# Side-chain replacements in a minibinder against an IrrE N-terminal-like domain

The site on the IrrE N-terminal-like domain-containing protein posed a mixed chemical problem. A binder had to pair with an exposed strand, cover the hydrophobic side chains beside it, and accommodate both acidic and basic groups nearby.

Target sequence: MNKTSYELKKEFPELNFIIDNSLPTKLFGFIQNKVVHLHPSLTESELRCTIIEEVMHWKYTVGDITNFNNIDNIKQEKFARRKSHEYLVNLQTLALCYDLGYRTYYEAATFLNVTEKFLIEVVENYREKYGLMYNNGNYIIHFGSTIQVFQEDNSFYPYDYGC

Starting binder, 73 residues: MSLEVINSHMRVYDEDAGKAVSQTVHFFVERSEDDDGKNVYRLLGVNIRGRPYKNPEELLELALFVFRIVTGQ

The binder's first strand ran along target residues 26 to 32, while its helix lay against target P24 and F30. All structures and binding outcomes described here were computed, and none was measured. Each mutant was made from the running best, initially the starting binder, and compared with it.

1. The mutant combining A20L and V70S was predicted to bind more weakly. On the second strand, leucine rested against target F28 as alanine had. In the helix, serine gained a hydrogen bond to target Q32 but gave up valine's contact with target F30. Uncovering that ring may have been costly, although binder K19 also lost its salt bridge to target E121.

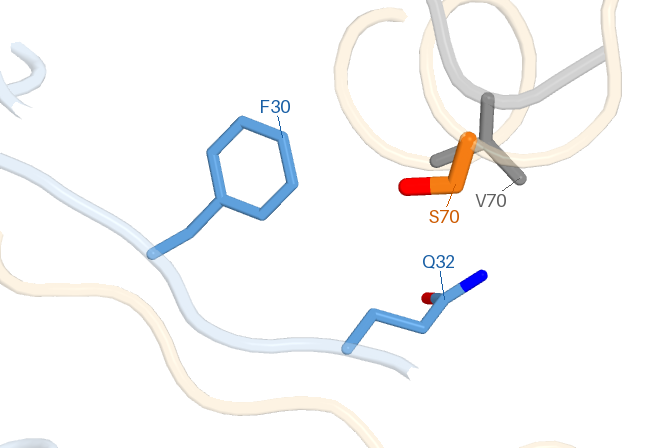
V70S beside target F30 and Q32, with the old side chain gray, the new one orange and target residues blue. Throughout, dashed lines are the polar contacts of just the one model drawn; the text follows the consensus of the predictions, so the two can differ.

2. With A17L and V70L, predicted binding was far weaker. Loop position 17 still only grazed target K117, and L70 met target F30 and Q32 just as valine had. The contacts did not explain the drop.

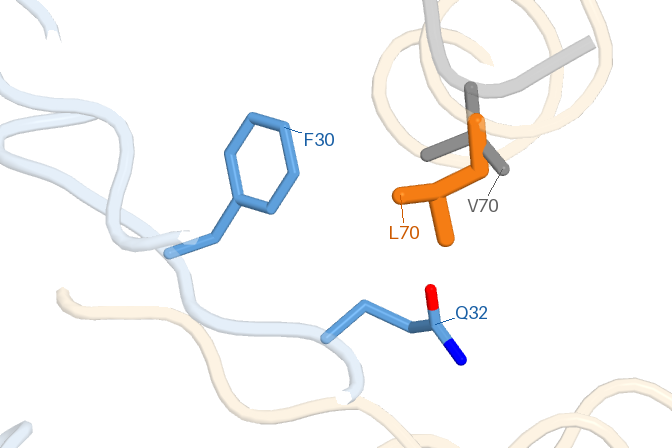
V70L with target F30 and Q32.

3. H9L together with F65M weakened predicted binding. On the first strand, leucine kept the backbone pairing with target I31 but could not replace histidine's hydrogen bond to target E54. In the helix, phenylalanine had covered target S22, L23 and P24, whereas methionine reached only P24. Either loss could have mattered.

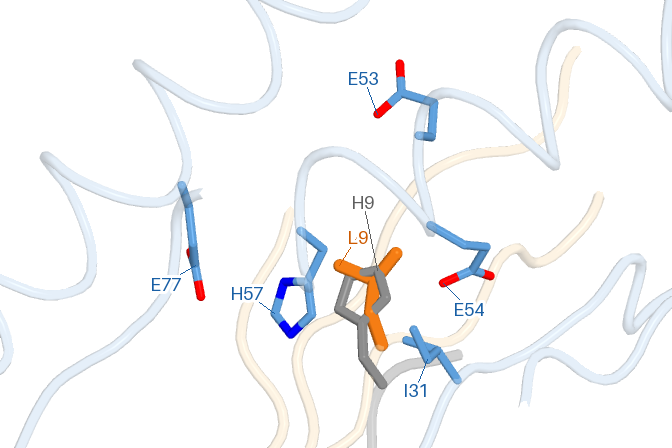
H9L with target I31, E53, E54, H57 and E77.

4. H9L alone was also predicted to bind more weakly. Leucine lay against target E53, E54 and H57, but the hydrogen bond to E54 was again missing, and new contacts elsewhere did not compensate. This suggested that the acidic surroundings favored a polar partner over a hydrocarbon.

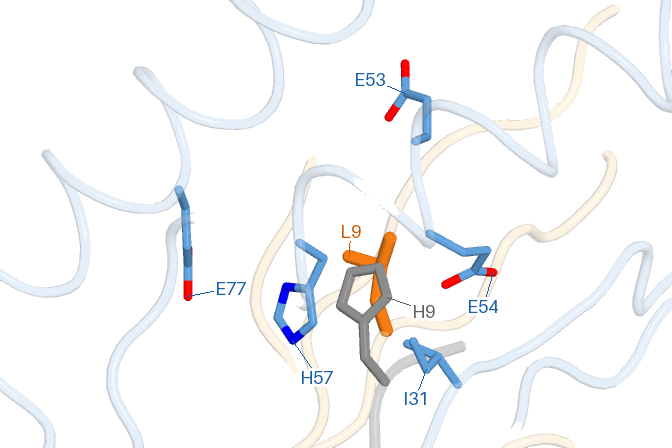
The single H9L replacement among target I31, E53, E54, H57 and E77.

5. The S8W and M10Y mutant was predicted to bind far more weakly. Serine had hydrogen-bonded to the backbone of target I31, and methionine had nestled against target L27 and F30. The mutant could not be placed reliably, so crowding of the paired strand by larger rings was only a possible explanation.

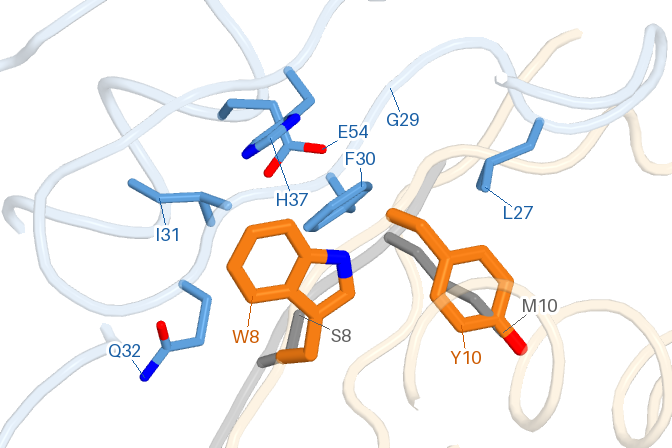
S8W and M10Y laid onto the earlier design's pose, near target L27, F30, I31 and Q32.

6. Pairing H9R with I69L made predicted binding much weaker. Histidine had bonded to target E54, and the helix's isoleucine had touched target F30. Arginine might seem a natural partner for glutamate, but no dependable binding geometry emerged, and the two replacements' effects could not be separated.

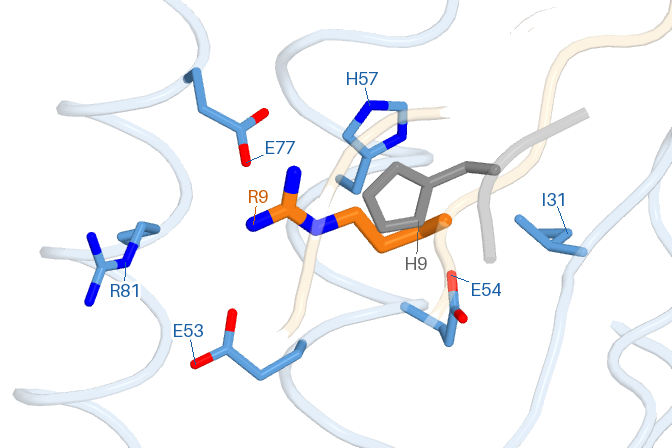
H9R laid onto the earlier design's pose, near target I31, E53, E54 and H57.

7. The binder carrying S22N was predicted to bind far more weakly. This second-strand serine had made no consistent target contact, and the mutant's placement was uncertain, leaving the result unexplained.

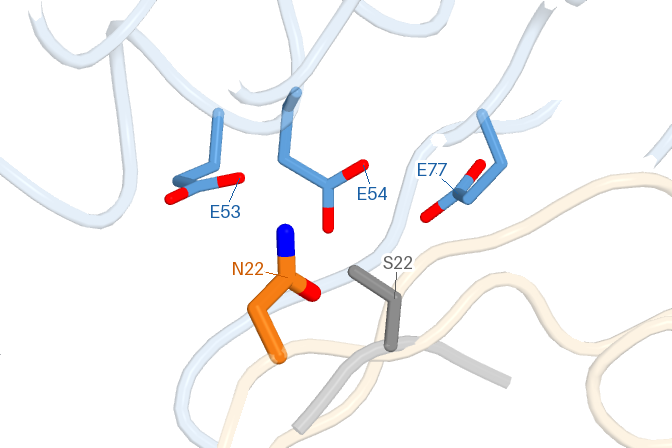
S22N laid onto the earlier design's pose, with target E53, E54 and E77.

8. V12M and E15K left predicted binding about the same. Methionine settled against target L27, which the first-strand valine had only brushed, while loop position 15 lost its contact with target K26. The effects may have offset each other or both been small. The starting binder remained the running best.

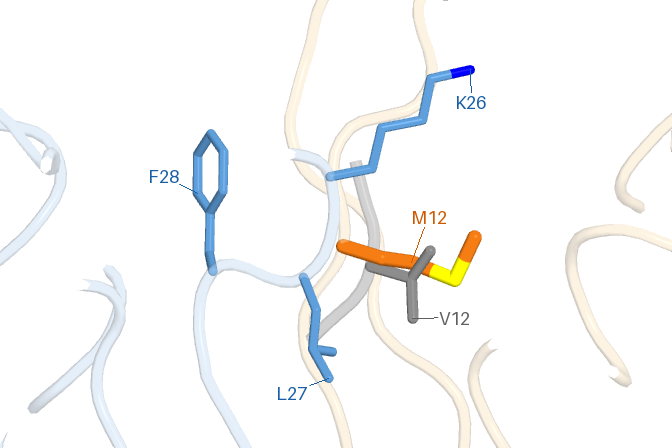
V12M with target K26, L27 and F28.

9. The G18D mutant was predicted to bind far more tightly and became the running best. Like glycine, aspartate at the start of the second strand only skimmed target K117, but neighboring binder A17 gained a backbone hydrogen bond to that lysine. A negative charge near K117, or a less flexible turn, could have helped.

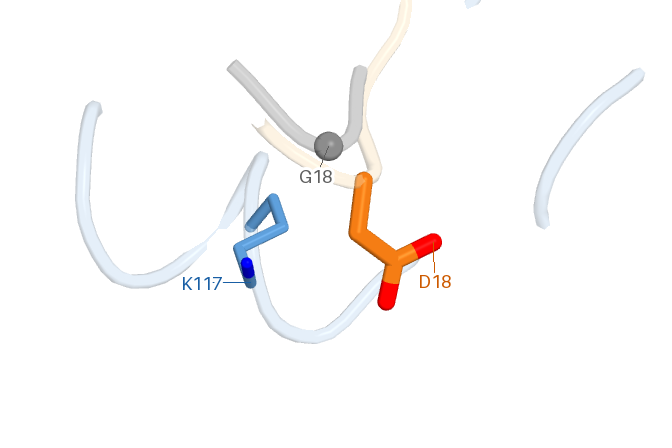
G18D with target K117.

10. Adding H26D and V46I tightened predicted binding, and both were carried forward. These positions, on the second and third strands, had no persistent target contact before or after. An indirect effect on the sheet or on overall charge was conceivable, but neither replacement could be credited individually.

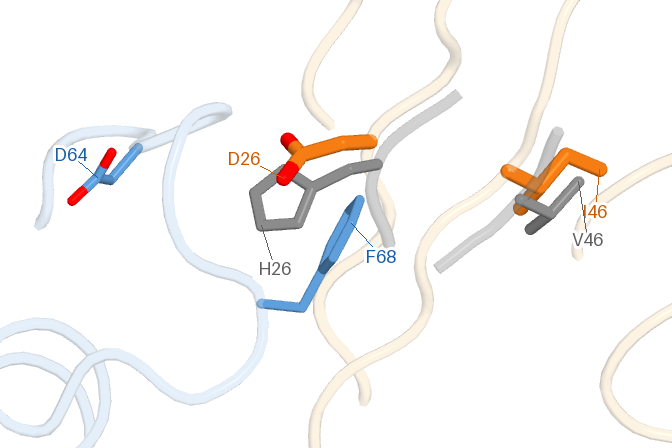
H26D and V46I with target D64 and F68.

11. K19G with R49Y gave a mutant predicted to bind more weakly. Glycine removed the second-strand lysine's packing against target K117 and its salt bridge to target E121. Backbone hydrogen bonds from binder A17 and D18 to K117 also disappeared. On the third strand, tyrosine reached target I74, where arginine had only grazed target F68 and N73, but the gains apparently fell short of the losses.

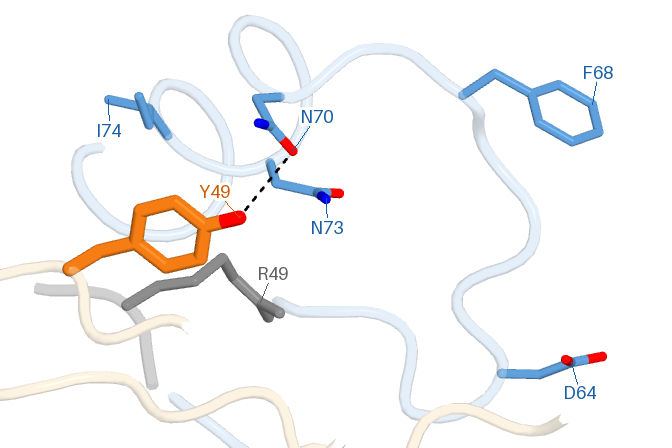
R49Y with target D64, F68, N70, N73 and I74.

12. Y13I was predicted to bind much more weakly. Isoleucine preserved this first-strand position's backbone bond to target K26 and its packing against target K26 and F28. However, binder A17 and D18 lost their backbone bonds to target K117, suggesting that the aromatic ring helped position the adjoining turn.

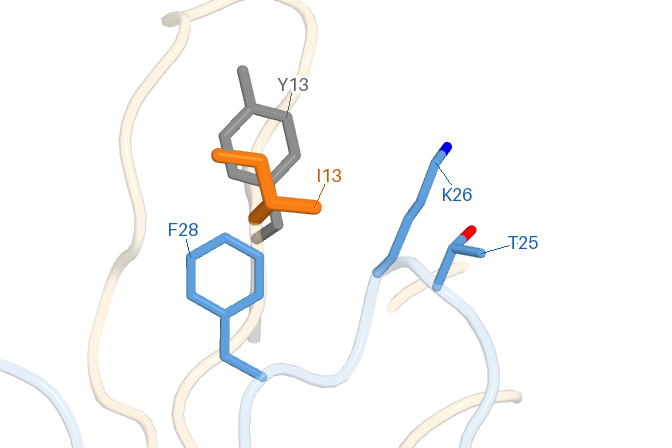
Y13I with target T25, K26 and F28.

13. After Y53K, predicted binding was essentially unchanged, and the replacement was not kept. The loop tyrosine had scarcely reached target K26, and lysine found no lasting partner. Binder D18 lost its salt bridge to target K117 without an evident penalty.

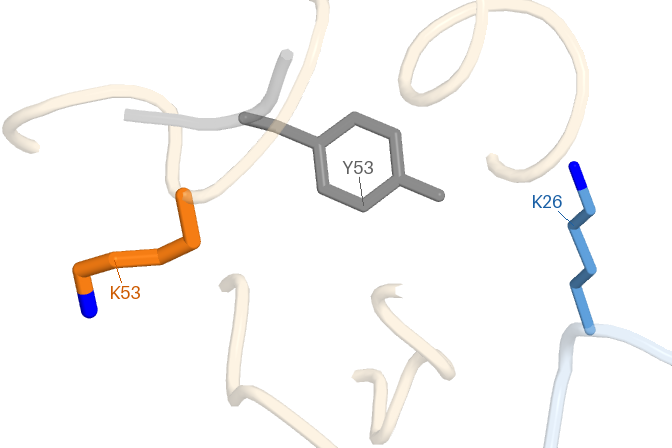
Y53K with target K26.

14. The mutant bearing S22N and R51Q was predicted to bind more tightly and became the running best. Serine had only brushed target E53, whereas asparagine packed against it and formed a hydrogen bond. In the loop, arginine had held a positive charge near target R81; neutral glutamine lay against R81 and hydrogen-bonded to target E121, plausibly relieving repulsion. S22N alone had fared very poorly in the starting binder, so its effect may have depended on R51Q or the intervening replacements.

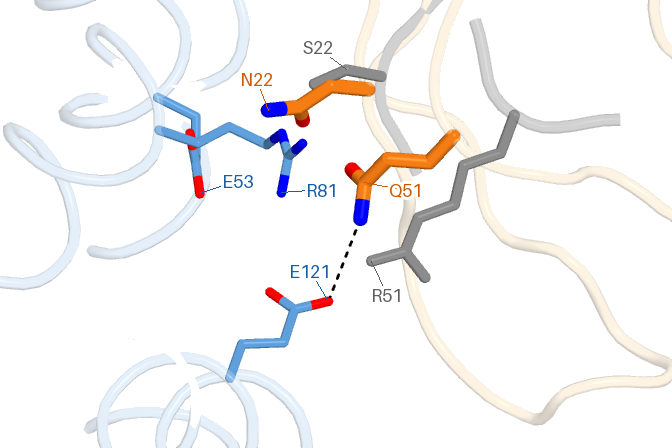
R51Q and S22N with target E53, R81 and E121.

15. E58Q made little difference to predicted binding and was not retained. This helix position still lay against target K26, with a hydrogen bond in place of the salt bridge. A neutral polar partner appeared sufficient there.

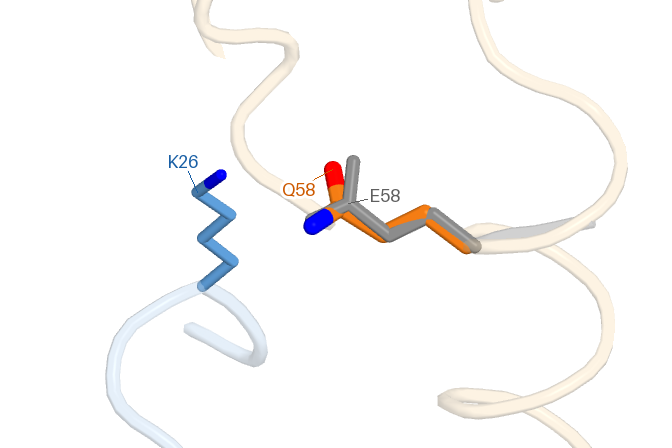
E58Q with target K26.

16. With R11H and R49K, the binder was predicted to bind more weakly. Histidine kept the first strand's backbone pairing with target F28 and G29 but lost arginine's salt bridge to target E53. Binder R49 had by then formed a salt bridge to target E77, whereas lysine only skimmed target N70 and N73. Binder Q51 also lost its bond to target E121. Arginine's reach and charge may have mattered at either position.

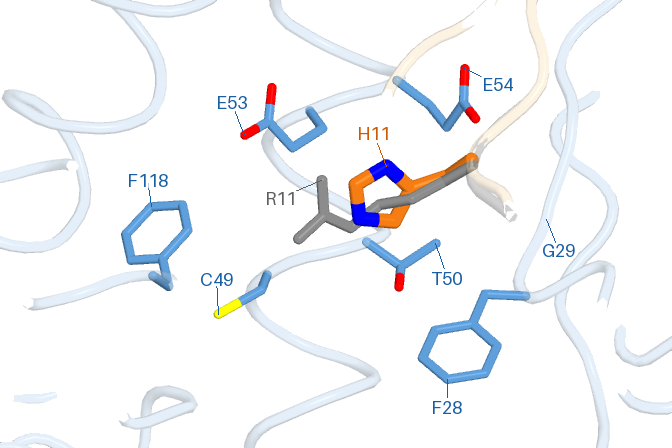
R11H with target F28, G29, T50, E53 and E54.

The best design overall was mutant 14, carrying G18D, S22N, H26D, V46I and R51Q. It was predicted to bind far more tightly than the start, with a confidently modelled interface.

Final sequence: MSLEVINSHMRVYDEDADKAVNQTVDFFVERSEDDDGKNVYRLLGINIRGQPYKNPEELLELALFVFRIVTGQ

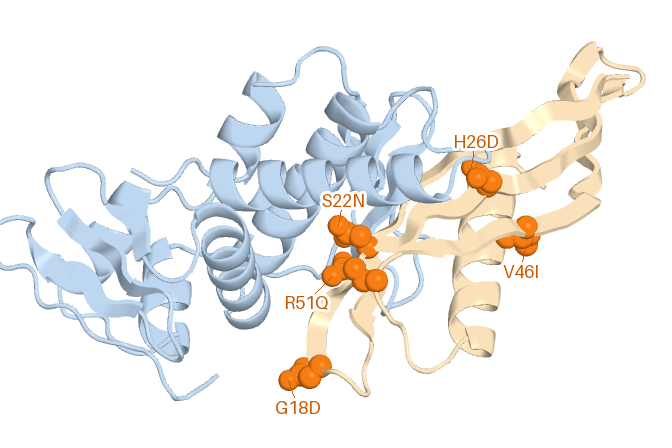
The final complex, with the target pale blue, the binder pale orange and side chains that differ from the start as orange spheres.

The predictions favored a binder that paired with the target's backbone through positions 9, 11 and 13. Histidine suited position 9 beside target E54, and tyrosine suited 13 against target F28. Aspartate at 18, near target K117, gave the clearest single gain.

Evidence from paired replacements was less specific. It favored basic side chains at binder 11, 19 and 49 facing target glutamates, neutral amides at 22 and 51 together, and D26 with I46. It also supported keeping the hydrophobic binder residues F65, I69 and V70 over target P24 and F30. Changes to avoid were leucine at 9, isoleucine at 13, large rings at both 8 and 10, and asparagine at 22 as the only change to the starting binder.